Designing a minibinder against a Lactobacillus nucleotide modification associated domain-containing protein

Target sequence: MELEVSFKDISNEMTNILEEKNKAYGNSFDLTMDKWGTNVAGARLDDKINRIDGMLKDGNLVKNGESLLDNLFDLSGYSFLLIRYLVNKGVFTEDQVRKYFAVLDNQ

Starting binder sequence: MSLRERLLDGFMDAVEAAYFGTKKEAKEEAEEILDLLDEHEDNKELKEMIKDAKEIAKEIYDAAQ

The two are predicted to dock like this:
Amino acid sequence: MELEVSFKDISNEMTNILEEKNKAYGNSFDLTMDKWGTNVAGARLDDKINRIDGMLKDGNLVKNGESLLDNLFDLSGYSFLLIRYLVNKGVFTEDQVRKYFAVLDNQ
Amino acid sequence: MSLRERLLDGFMDAVEAAYFGTKKEAKEEAEEILDLLDEHEDNKELKEMIKDAKEIAKEIYDAAQ
């Protein structure tokens, strides 16, 4: 029997983890971004991309105790955190936000 | 590296551990930040930054218990 996941499984698990951790850790991602800016998150995204690129090129799906899956999950999680942070800070125009968030069309 | 740069690196390590790692990792990273801040507690020019950083790091540390 092989394990299979859907797009909804991946998205739901990511959302569950982020909501749980954000509550548990007092919204610390946003507080950190507020105090030091978002440039540091960009550097962390770059680090994850470089690791993923190297693992895919080498075919080494596990390196130094980290799997390719771990790095992909981290990169996706940082993206979710940044989207939520930047949208809620009002960085984007209304048209830019509404392009992706149909739930907001009645507001 | 400046204190500000060391804190920035430390907080990103702690946030990564909190959201994507283990409680043990998050506790260790937050503790390193708190130790670093203790080393500089007499720096009056950075008093406000140190106070703010302590509040955030302590919240992560306490949550990782």

The site on this Lactobacillus protein is mostly helical. It offers aromatic side chains (Y25, F29, W36, Y78), aliphatic ones (L18, L31, V40, L81) and charged groups (K21, K35, R44, K48, D74). The 65-residue binder meets it mainly through helices 1 and 3.

All structures and binding outcomes described here are computed, and none has been measured. Each candidate adds binder mutations to the best design so far and is compared with that design.

1. What does F20R do in helix 1? Predicted affinity decreases. The binder's phenylalanine lies against target L18, D74, G77, Y78 and L81. Arginine forms a salt bridge with target D74 but gives up the rest of that packing and approaches the like charge of target K48, probably a poor exchange in a largely nonpolar pocket. F20 stays.

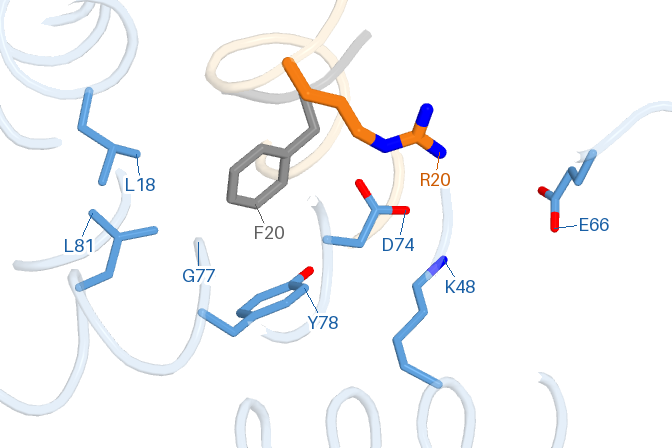
F20R with target L18, K48, D74, G77, Y78 and L81, showing the old side chain in gray, the new one in orange and target residues in blue. Only one of the repeated predictions is pictured each time, with dashes for its possible hydrogen bonds; the text goes by what most predictions agree on, which may be fewer bonds.

2. How do L8I and Y19L fare together in helix 1? The candidate is inferior by the score and is dropped. Isoleucine touches target W36 and V40 as leucine does. At binder position 19, leucine still reaches target K21, N22 and L81, but loses tyrosine's packing with F29 and its hydrogen bonds to N22 and the backbone of S28 and F29. These losses are the likelier cause, though the pair does not separate the mutations.

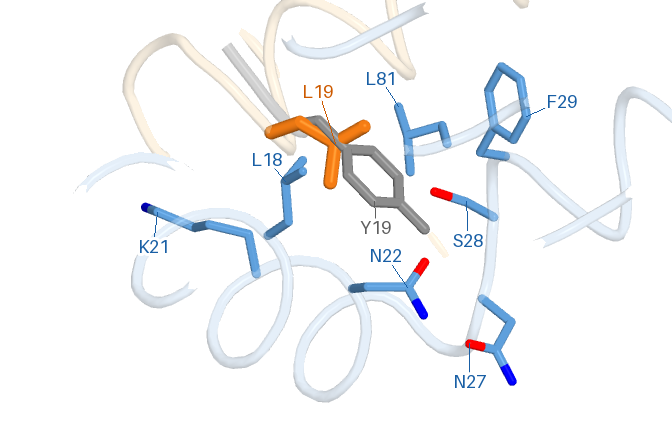
Y19L beside target K21, N22, S28, F29 and L81.

3. What follows from A53E in helix 3? It is predicted to be tolerated, with no gain, so alanine stays. Alanine touches target W36, while glutamate also hydrogen-bonds to it and forms a salt bridge with target K35. The cost of stripping water from the charge, or packing lost along helix 1, may offset these new bonds.

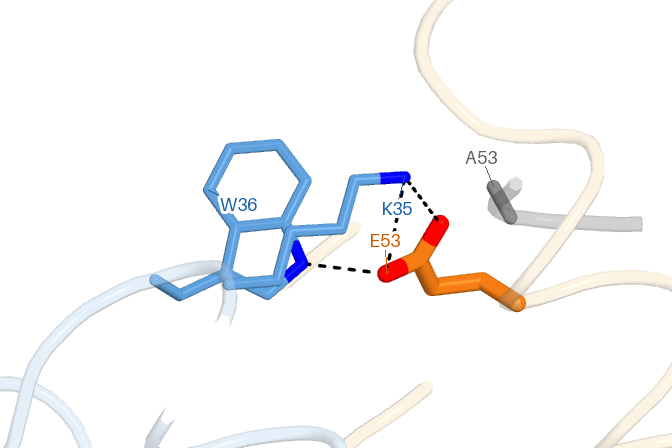
A53E next to target K35 and W36.

4. How does Y19I affect the design? Predicted affinity decreases sharply, and tyrosine is retained. Isoleucine holds on to target K21 and L81 but loses N22, F29 and the tyrosine's hydrogen bonds. Neighbouring binder F20 also parts from target L18 and L81. A short, branched side chain seems unable to fill the ring's space.

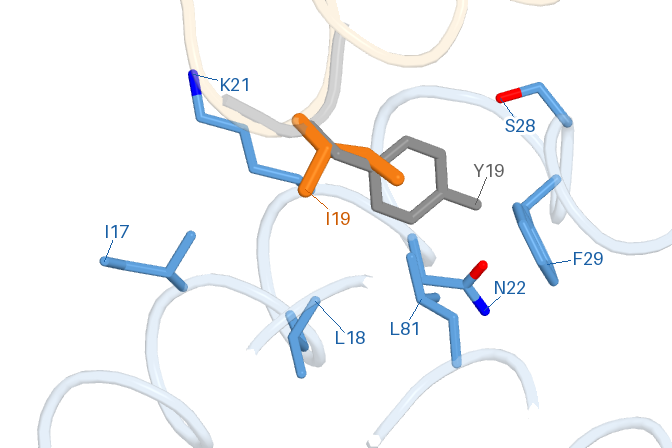
Y19I among target L18, K21, N22, F29 and L81.

5. What is the effect of A26L in helix 2? It is predicted to be damaging and is set aside. Either side chain touches target Y25, but with leucine present, binder Y19 loses its hydrogen bonds to the backbone of target S28 and F29. The added bulk may shift how the binder sits.

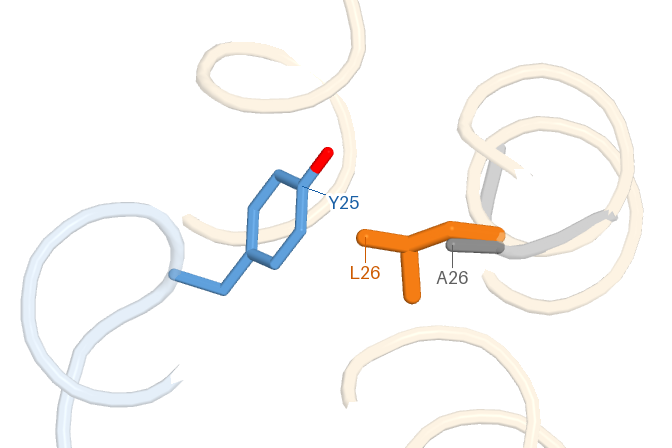
A26L alongside target Y25.

6. What happens when Y19F is paired with A64M, near the end of helix 3? Predicted affinity is about the same, and neither is adopted. Phenylalanine lacks tyrosine's hydrogen bonds but preserves its packing with target K21, N22, F29 and L81. Methionine rests against target Y25, which alanine only grazes. The ring appears to matter more than the hydroxyl, although A64M could be masking a loss.

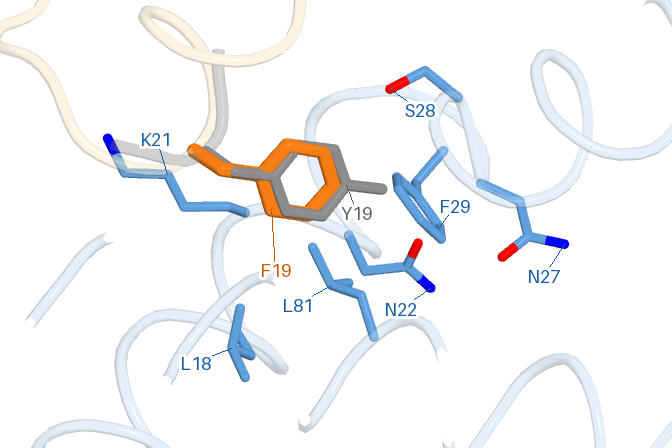
Y19F with target K21, N22, S28, F29 and L81.

7. How does a candidate with L8M in helix 1 compare? It is superior by the score and becomes the best design so far. Methionine and leucine both contact target W36 and V40, so the contacts alone do not explain the gain. The longer, more flexible chain may fit this nonpolar patch more closely.

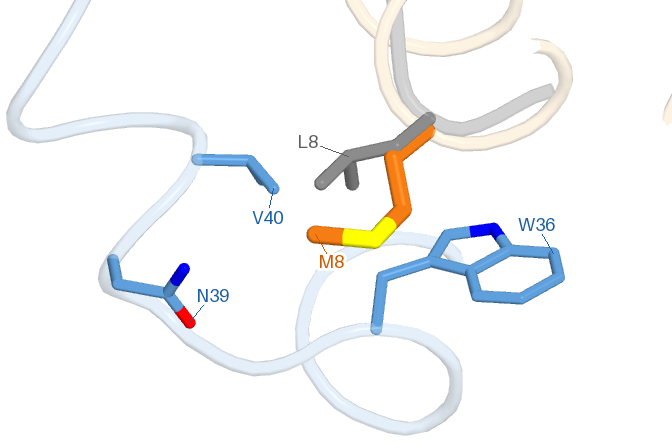
L8M near target W36, N39 and V40.

8. What do E16Q and F20R do together in helix 1? They are predicted to be severely damaging and are discarded. No reliable bound arrangement emerges, so the new contacts are unknown. Binder E16 ordinarily forms salt bridges with target R44 and K48 and a hydrogen bond with target Y78. Removing its charge plausibly compounds the harm seen with F20R alone.

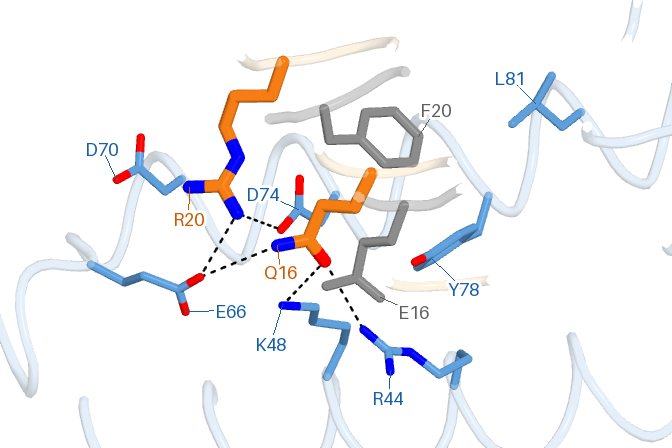
E16Q and F20R with target R44, K48, D74, Y78 and L81.

9. Does M12Q in helix 1 change predicted affinity? It stays about level, and methionine remains. Glutamine keeps contact with target V40 and R44 but gives up packing with M33, A41 and Y78. It gains a hydrogen bond to target Y78 as binder E16 loses its own, which suggests an exchange with little net benefit.

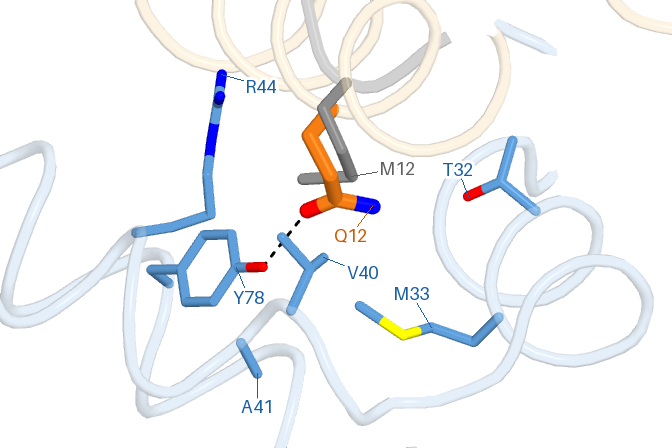
M12Q amid target M33, V40, A41, R44 and Y78.

10. What does Y19L do alone, now that L8M is in place? The candidate is far inferior by the score and goes no further. Leucine reaches only target K21 and L81, without tyrosine's hydrogen bonds, and binder F20 loses contact with target Y78 and L81. As with isoleucine, being hydrophobic is apparently not enough at this position.

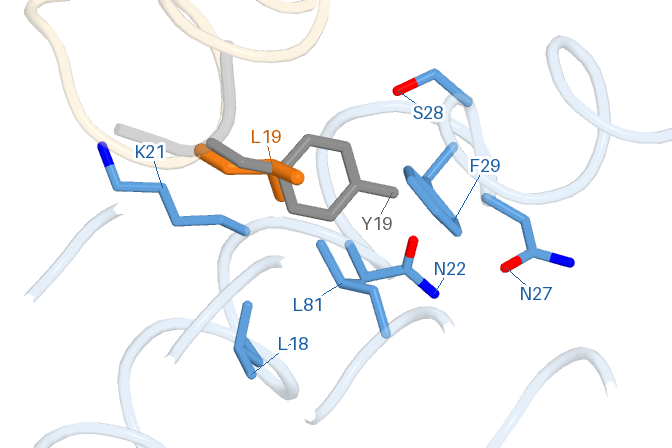
Y19L shown with target K21, N22, S28, F29 and L81.

11. How does A63G, late in helix 3, turn out? Predicted affinity increases, and the mutation is carried forward. Alanine sits against target Y25, whereas glycine only brushes target A24 and Y25. Elsewhere, binder V15 gains contact with target T32, and binder I56 with target K35. Glycine usually costs helix stability, but near the chain's end, removing a methyl group may let the binder settle better.

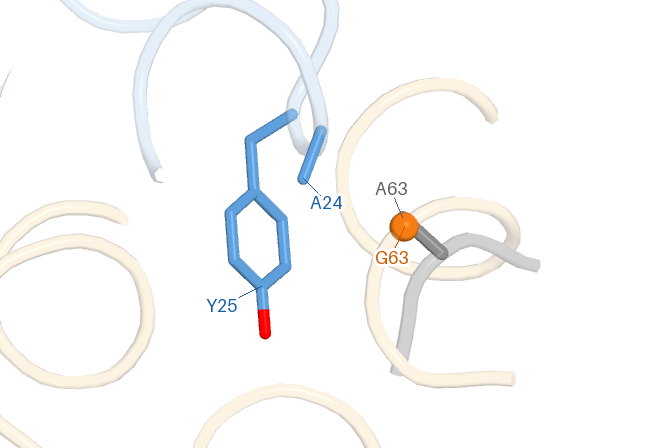
A63G beside target A24 and Y25.

12. What comes of E32A in helix 2? The candidate is level by the score and is not kept. Neither glutamate nor alanine makes a lasting contact with the target, which probably explains why removing the charge matters so little.

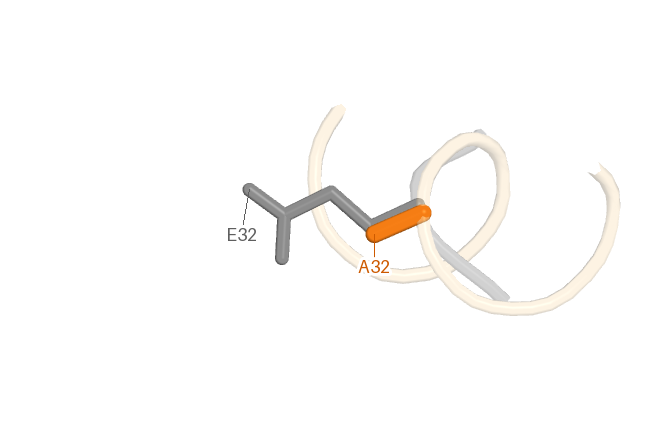
E32A, with no target residue near enough to be drawn.

13. How does the design respond to A64S in helix 3? Predicted affinity is essentially unchanged, so alanine stays. Both side chains merely skim target Y25, and the new hydroxyl finds no partner on the target. A salt bridge appears between binder D9 and target R44 without evident benefit.

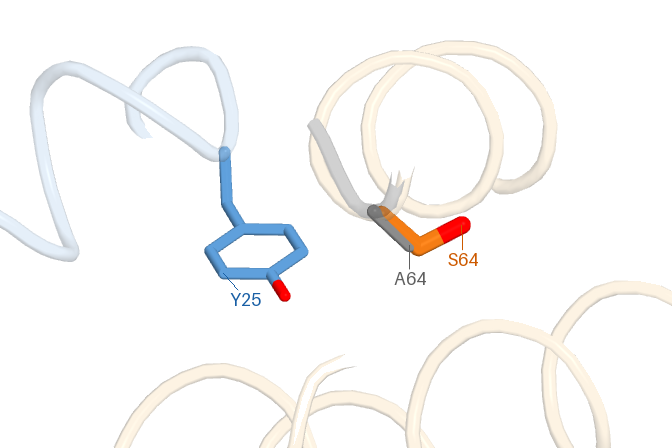
A64S close to target Y25.

14. What results from F20I in helix 1 with I56L in helix 3? The pair is predicted to be damaging and is left behind. Isoleucine at binder position 20 keeps target D74 and Y78 but loses G77 and L81. Leucine at binder position 56 keeps target L31 and exchanges K35 for S28. Poorer filling of the phenylalanine's pocket is plausible, but either mutation could be responsible.

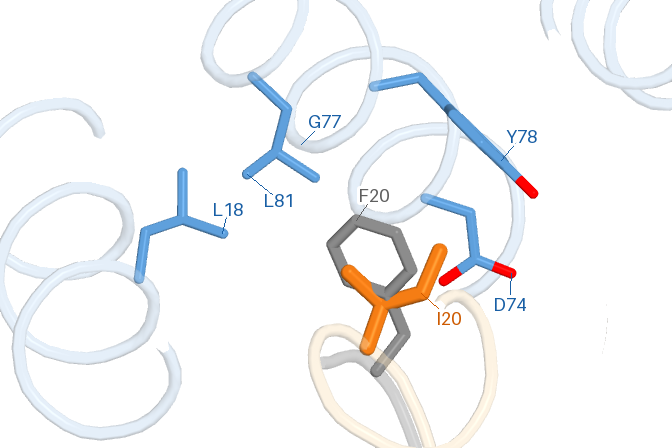
F20I with target D74, G77, Y78 and L81.

15. How do A53M and E59K fare together in helix 3? They are predicted to be advantageous, and both join the best design so far. Methionine lies against target W36, which alanine now hardly reaches, and lysine contacts target L31 where glutamate meets G26. Binder D9, F11 and G21 gain interactions with target R44, T32 and K21 respectively, while binder M12 loses some packing. Better coverage of target W36 and L31 may help, but neither mutation can be credited alone.

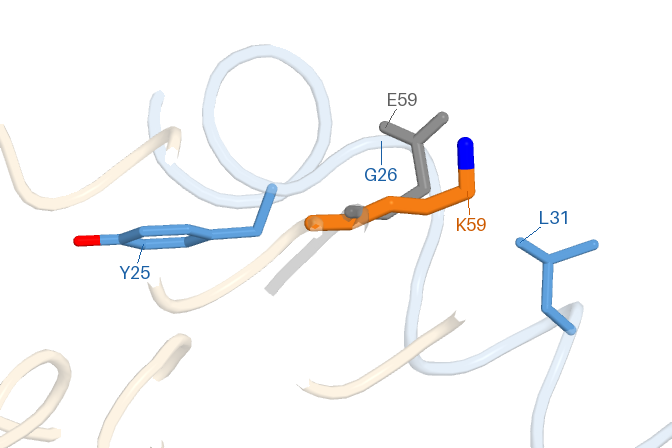
E59K near target Y25, G26 and L31.

16. What does D9S do in helix 1? It is predicted to be tolerated, without improvement, and aspartate stays. Serine keeps the backbone hydrogen bond to target R44 and loses the salt bridge. That bridge seems dispensable, perhaps because binder D13 and E16 already pair with the same arginine.

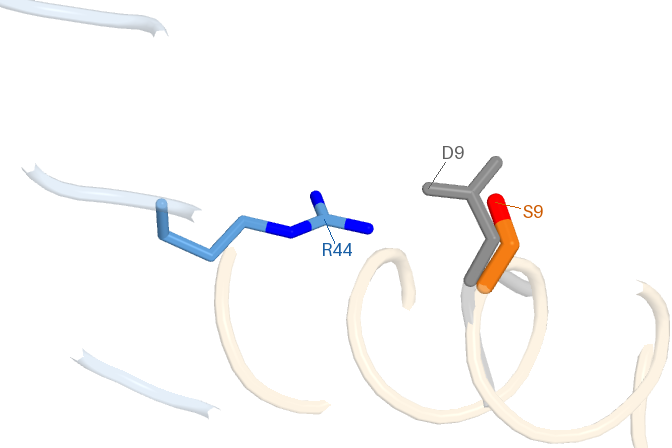
D9S next to target R44.

17. How does F20L in helix 1 compare? Predicted affinity holds about steady, and phenylalanine is retained. Leucine keeps target D74, G77 and Y78 but misses L81. Binder Y19 gains contact with target L18, and binder G21 loses its backbone hydrogen bond to target K21. Leucine apparently fills enough of this pocket to stand in for a ring.

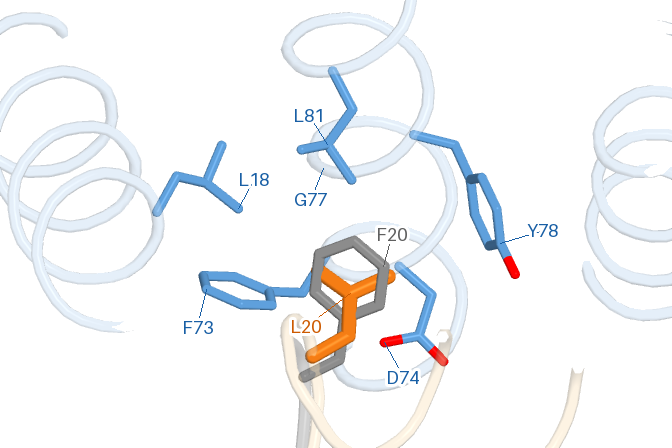
F20L among target L18, D74, G77, Y78 and L81.

18. What if F20L comes with K59L in helix 3? The candidate is comparable by the score, and neither mutation is kept. Binder L20 makes the same contacts as when introduced alone. Binder L59 trades lysine's packing against target L31 for glancing contact with target A24, Y25, G26 and L31. Since F20L alone is neutral, the lysine's charge seems unnecessary.

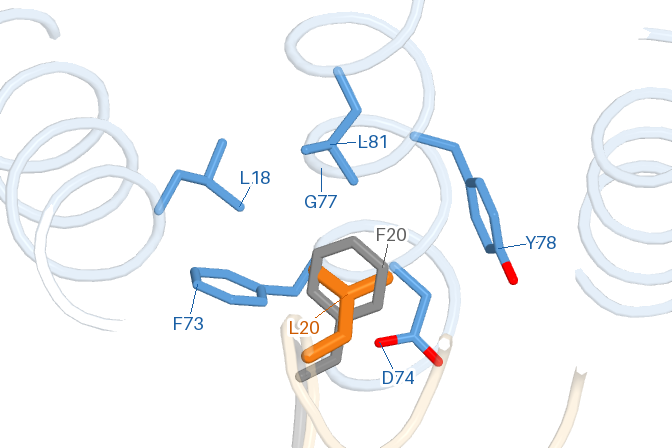
F20L in the paired candidate, with target L18, D74, G77, Y78 and L81.

The best design overall is candidate 15, which carries L8M, A53M, E59K and A63G. It is far superior to the starting binder by the score, and its interface is predicted with confidence.

Final binder sequence: MSLRERLMDGFMDAVEAAYFGTKKEAKEEAEEILDLLDEHEDNKELKEMIKDMKEIAKKIYDGAQ

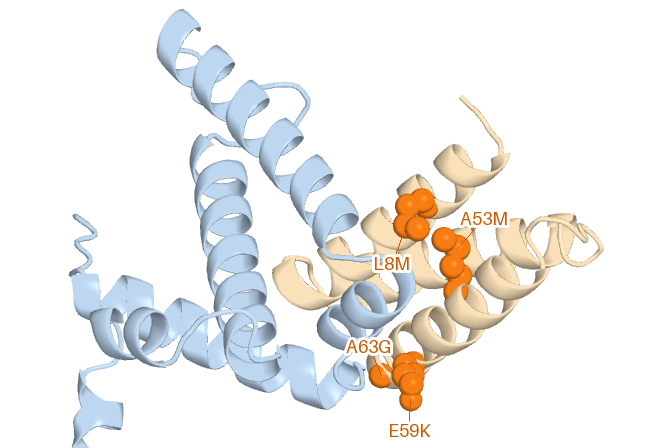
The whole final complex, with the target in pale blue, the binder in pale orange and the side chains that differ from the start as orange spheres.

The predictions favor a binder anchored by helix 1. Binder position 19 calls for an aromatic ring against target K21, N22, F29 and L81, and binder position 20 for phenylalanine or leucine over target G77 and Y78. Acidic binder residues 13 and 16 complement target R44 and K48, though neither is tested alone. Methionine is preferred to leucine at binder position 8, beside target W36 and V40.

On helix 3, the predictions favor glycine at binder position 63 and the pairing of M53 with K59, although leucine appears acceptable at 59. Binder I56 and I60 supply further packing across target Y25, S28, L31 and W36. The changes to avoid, as modelled, are leucine or isoleucine at binder position 19, arginine at 20, leucine at 26, and F20I combined with I56L. Extra salt bridges or hydrogen bonds at binder positions 9, 12 and 53 bring no clear gain in predicted affinity, so the fit of aromatic and nonpolar side chains deserves attention first.